Scientist: How does a small protein grip a surface that mixes greasy side chains, charges and backbone groups otherwise satisfied by water? The target is the FKBP-type prolyl isomerase domain of squirrel monkey FKBP5: GDRVYVHYNGKLANGKKFDSSHDRNEPFVFSIGKGQVIKAWDIGVATMKKGEICHLLCKPEYAYGATGSLPKIPSNATLFFEVELLDFK

The starting binder has 92 residues: MEEELKKYFDKAIEIVKNAKLEKGKDLRVELPEELKKKGYSIEFPFLSKETNKVIGYAISYKKDEKYKELKKEFAKKITKVLEEKIEKFENQ

Folding the sequences together gives this model.
Amino acid sequence: GDRVYVHYNGKLANGKKFDSSHDRNEPFVFSIGKGQVIKAWDIGVATMKKGEICHLLCKPEYAYGATGSLPKIPSNATLFFEVELLDFK
Amino acid sequence: MEEELKKYFDKAIEIVKNAKLEKGKDLRVELPEELKKKGYSIEFPFLSKETNKVIGYAISYKKDEKYKELKKEFAKKITKVLEEKIEKFENQ
């Protein structure tokens, strides 16, 4: 349940960026393990230590599944994230 | 030196190539000690207990602006190796 502060880049399998906290010039903040983010993040980010960068390959079953997330994430998309853990509290 | 770090990355790639995936278990790989001291780790694969299918994988390292491009190259190579291993594991 800790509050987690990250910077991240997200890309589709075709290499197109679909999201980035860097584009907003501020960290993304969420509570780990609470289902506030895709399941692959709750699992993968929980393994990180402060100051680490993690490359996550997230199969759709642990991302947005068959539904996707309009407008940028199609059905059954595998997602690639680069996540930097800035802090946790 | 950059060349030394590359040698350690190549050793890590070979370790991962030789690692065996097991149903229901996360992959734990012993990295060369020099990389562990620099904060690298490999967490592979994230297996679903319900399906025994790989749901993702992660490669972590400490942020270090020195050699950023080399670290990205390493992450890409390791990811490719793991994708091939996971594909073979899922098809048996």

Colleague: It begins without a reliably predicted binding mode. All the structures and outcomes here are computed, and none has been checked by experiment.

Scientist: Does Phe46→Ile + Ile59→Val make it a weaker binder?

Colleague: No, the prediction is equally poor, so the start remains the current lead. These mutations trim hydrophobic side chains in a loop and the second strand, but neither design docks convincingly enough to interpret contacts.

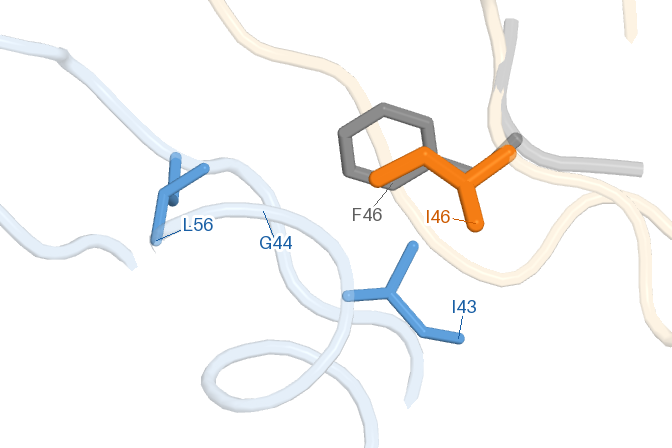
Phe46→Ile near target Ile43, Gly44 and Leu56, with the old side chain gray, the new one orange and target residues blue. Each close-up shows one of several predicted models, with close polar atoms joined by dashes; the text goes by what most predictions agree on, which may be fewer bonds.

Scientist: Rank Ile55→Gly + Ser60→Arg against the current lead.

Colleague: The mutant is predicted to bind far more strongly and becomes the current lead. Its second strand now has a definite place. Gly55 forms a backbone hydrogen bond with target Lys59, while Arg60 hydrogen-bonds to target Thr47 and the Gly44 backbone and rests against Cys54. Glycine may relieve crowding and arginine may supply reach, but their contributions can't be separated.

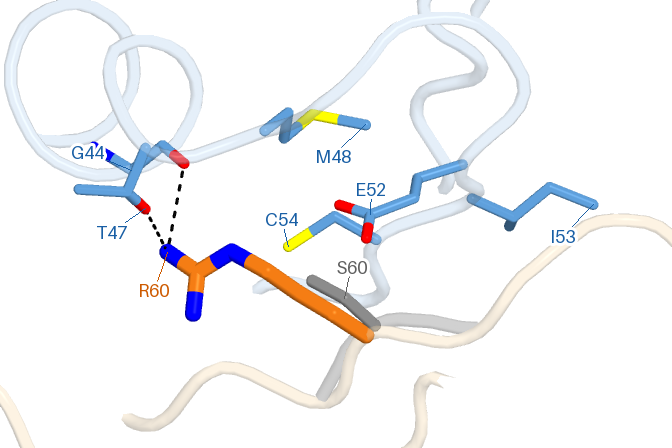
Ser60→Arg with target Gly44, Thr47 and Cys54.

Scientist: How would Lys11→Glu + Lys71→Gln change the interaction?

Colleague: It is expected to strengthen it, so both mutations carry forward. Neither helical position touches the target consistently, before or after. Binder Ala75 gains contact with target His55, but the contacts don't really explain the improvement.

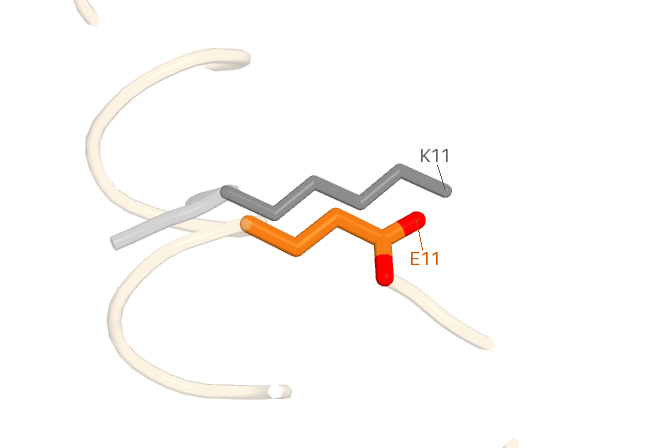
Lys11→Glu, with no target residue close enough to draw.

Scientist: Would skipping Phe46→Pro + Ile59→Val mean missing a better binder?

Colleague: No, predicted binding is about the same, and the current lead stays. Binder residue 46 leaves a hydrophobic target patch formed by Ala40, Ile43 and Tyr62, although binder Pro45 picks up Tyr62, perhaps compensating. Val59 keeps the backbone bond to target His55 but loses isoleucine's packing there.

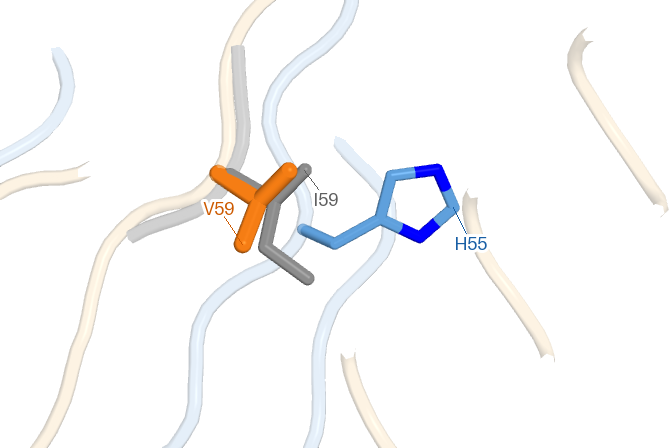
Ile59→Val beside target His55.

Scientist: Is Tyr61→Thr + Glu90→Gln likely to hurt the interaction?

Colleague: Yes, the predicted loss is large, so neither is kept. On the second strand, Thr61 preserves the backbone bond to target Ile53 but loses tyrosine's packing against Ile53 and His55 and its hydrogen bond to His55. In the third helix, Gln90 gives up a salt bridge to target Lys59. Either loss, or both, could be responsible.

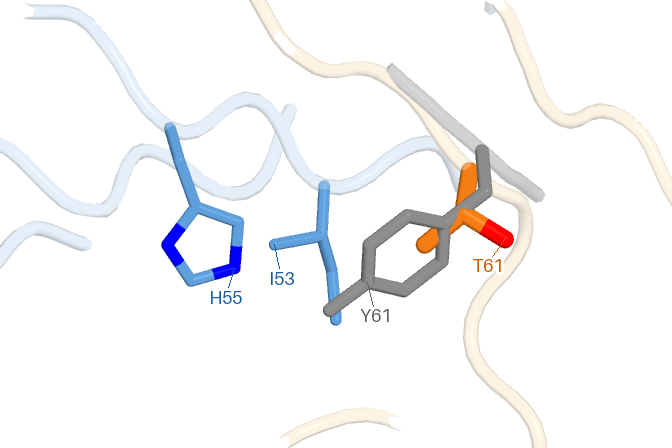
Tyr61→Thr beside target Ile53 and His55.

Scientist: Does Phe46→Asn + Ile78→Val weaken binding?

Colleague: No, modelled binding is essentially unchanged, and the current lead stands. Asn46 reaches only Tyr62 of the target patch, while binder position 78, in the third helix, makes no lasting contact either way. A ring at 46 seems dispensable.

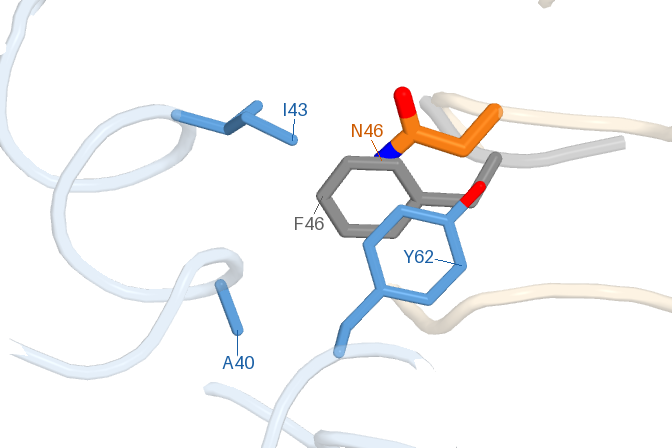
Phe46→Asn with target Ala40, Ile43 and Tyr62.

Scientist: Which binds more strongly, Phe46→Pro + Arg60→Lys or the current lead?

Colleague: Neither; the predictions look equivalent, so nothing carries forward. Pro46 again leaves the patch as binder Pro45 meets target Tyr62. Lys60, also long and positive, preserves the hydrogen bonds to target Gly44 and Thr47 and lies against Met48 as well as Cys54.

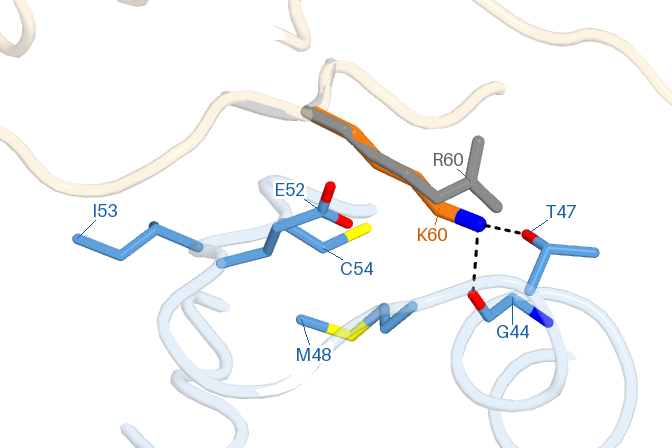
Arg60→Lys with target Gly44, Thr47, Met48 and Cys54.

Scientist: What would Pro45→Phe + Phe46→Gly do to the interaction?

Colleague: It is predicted to strengthen it, making this mutant the current lead. The ring effectively moves from the loop onto the first strand. Phe45 covers target Ala40, Ile43 and Tyr62, where proline made no stable contact, and Gly46 only grazes Tyr62. Binder Tyr57 also gains packing against target Leu56, and Arg60 adds a hydrogen bond to the target's Ile43 backbone. Together, the mutations may let the second strand settle more closely.

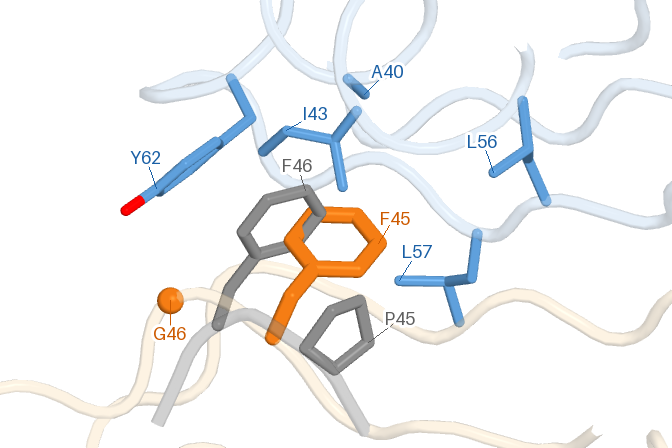
Pro45→Phe + Phe46→Gly with target Ala40, Ile43, Leu56 and Tyr62.

Scientist: If I leave out Gly46→Trp + Arg60→Glu, do I miss a better binder?

Colleague: No, drop it; predicted binding declines. Trp46 takes over the patch, and Phe45 shifts to target Leu56. Glu60 retains target Thr47 and Cys54 but loses the bonds to the Ile43 and Gly44 backbone, plausibly because a carboxylate cannot donate hydrogen bonds to carbonyls. It also brings negative charge near target Glu52.

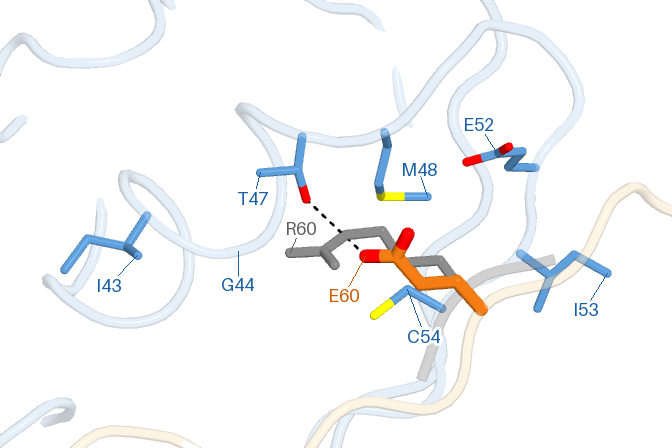
Arg60→Glu with target Ile43, Gly44, Thr47 and Glu52.

Scientist: Is Gly56→Ile + Tyr61→Met likely to harm binding?

Colleague: No, it is expected to stay about the same, and the current lead is retained. Gly56, on the binder's second strand, hardly touches the target, whereas Ile56 covers the patch and Phe45 loses target Ala40 and Tyr62. Met61 keeps only the backbone bond to target Ile53. The new packing might offset the lost tyrosine contacts, or those contacts may be dispensable.

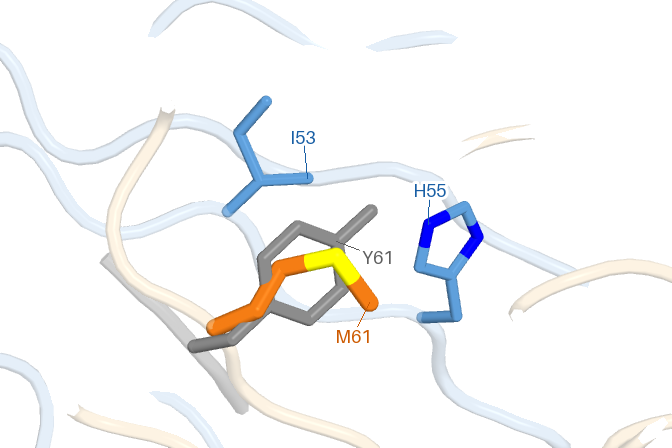
Tyr61→Met beside target Ile53 and His55.

Scientist: Does Gly46→Tyr + Tyr61→His make a weaker binder?

Colleague: Yes, weaker by prediction, so it is set aside. His61 preserves most of tyrosine's contacts, except the packing against target His55. Tyr46 settles on target Ile43 and Tyr62, while Phe45 trades Tyr62 for Leu56. Binder Tyr57 loses target Leu56, and Arg60 loses its bond to Ile43. The adjacent rings may be competing for one patch.

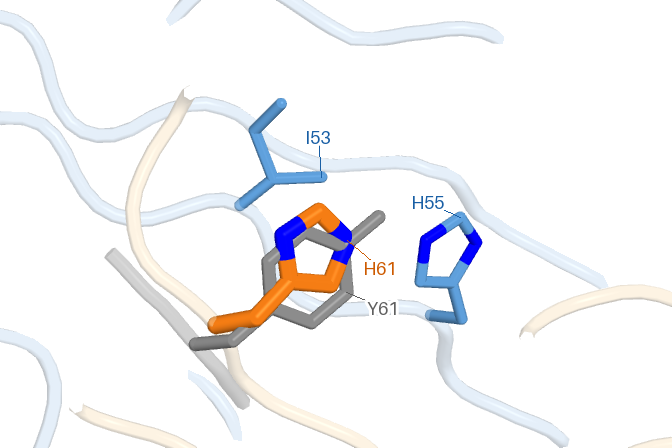
Tyr61→His beside target Ile53 and His55.

Scientist: How does Glu43→Asp + Gly46→Met rank against the current lead?

Colleague: The current lead is predicted to bind more strongly and stays. On the binder's first strand, Glu43 just brushes target Ile43, and the shorter aspartate has no persistent contact. Met46 gains a backbone hydrogen bond to target Tyr62, but Phe45 loses target Ala40 and Tyr62, and Tyr57 loses target Leu56. A rearranged loop may be unsettling that packing.

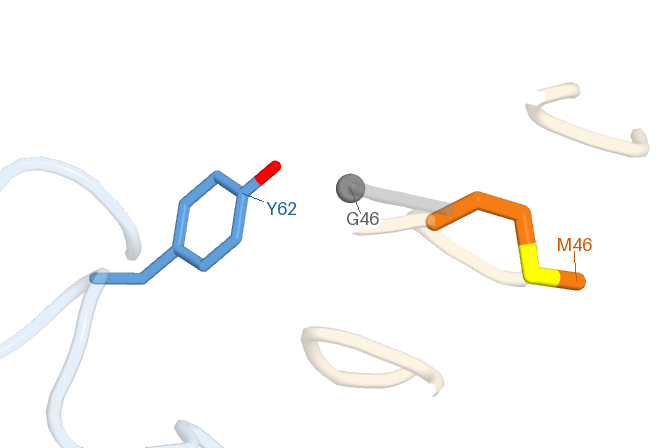
Gly46→Met beside target Tyr62.

Scientist: How would Phe45→Glu + Val54→Leu affect the interaction?

Colleague: It is expected to weaken it, so neither is adopted. Glu45 only skims the surface that phenylalanine covers, and a charged group is a poor match for hydrophobic side chains. Binder loop residue 54 scarcely reaches target Lys59 in either form, which suggests that position 45 matters more. A new salt bridge from binder Lys53 to target Glu61 doesn't make up the difference.

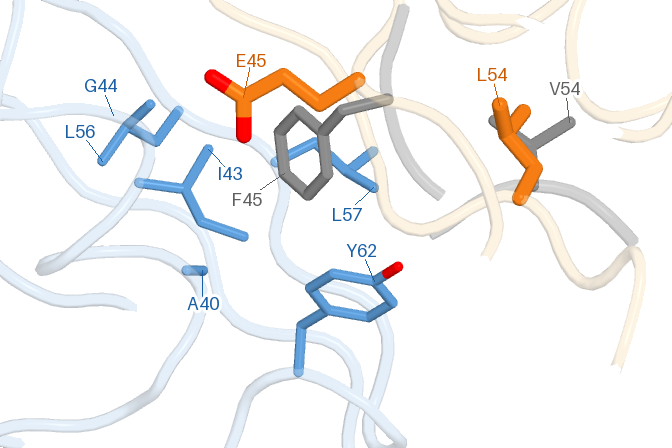
Phe45→Glu + Val54→Leu with target Ala40, Ile43, Leu56 and Tyr62.

Scientist: Would omitting Gly55→Pro + Arg60→Lys cost me a better binder?

Colleague: No, computed binding declines, so it can go. Pro55 keeps the backbone bond to target Lys59 and adds packing against Glu61 and Tyr62. However, Lys60 lacks arginine's bond to the target's Ile43 backbone, and binder Tyr57 loses target Leu56. Since the earlier lysine mutant holds level, proline's rigidity is a plausible cause, though the two backgrounds differ.

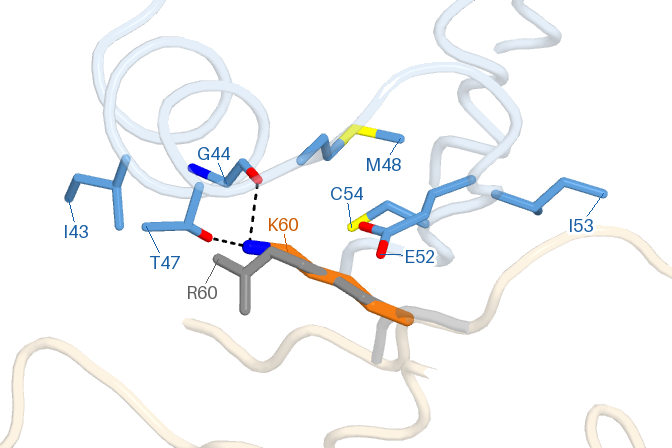
Arg60→Lys with target Ile43, Gly44, Thr47, Met48 and Cys54.

Scientist: Which design is best overall?

Colleague: The one carrying Lys11→Glu + Pro45→Phe + Phe46→Gly + Ile55→Gly + Ser60→Arg + Lys71→Gln. It has a confidently modelled interface and is predicted to bind far better than the start: MEEELKKYFDEAIEIVKNAKLEKGKDLRVELPEELKKKGYSIEFFGLSKETNKVGGYAIRYKKDEKYKELQKEFAKKITKVLEEKIEKFENQ

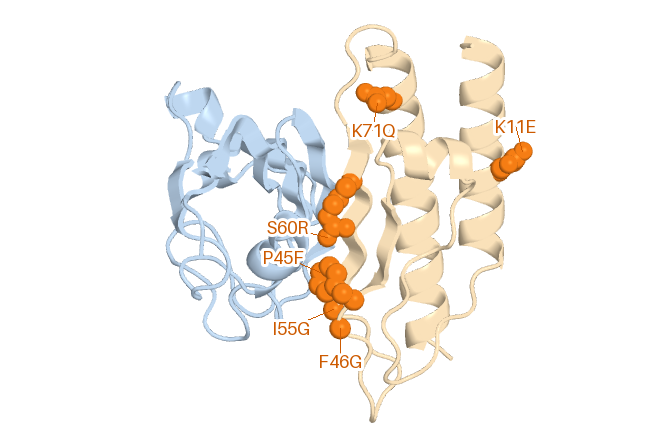
The final complex, with the target pale blue, the binder pale orange and side chains that differ from the start as orange spheres.

Scientist: So what does this target want from a binder?

Colleague: The predictions favor strand pairing, with binder Gly55, Tyr57, Ile59, Tyr61 and Lys63 bonding backbone to backbone with target Lys59, Leu57, His55, Ile53 and Gly51, respectively. Alongside it, they favor hydrophobic cover for target Ala40, Ile43 and Tyr62, here from Phe45 with glycine next to it. Binder position 60 suits a long, positive hydrogen-bond donor reaching target Gly44 and Thr47.

Tyr61 lies against target Ile53 and His55, although methionine is tolerated in combination with binder Ile56. Salt bridges join binder Lys63 to target Glu84 and binder Glu90 to target Lys59.

In the binder, the predictions argue against negative charge at 45 or 60, a bulky residue at 46 beside Phe45, proline at 55, and losing Tyr61 and Glu90 together. Each warning comes from paired mutations, so the share of any single residue remains an inference.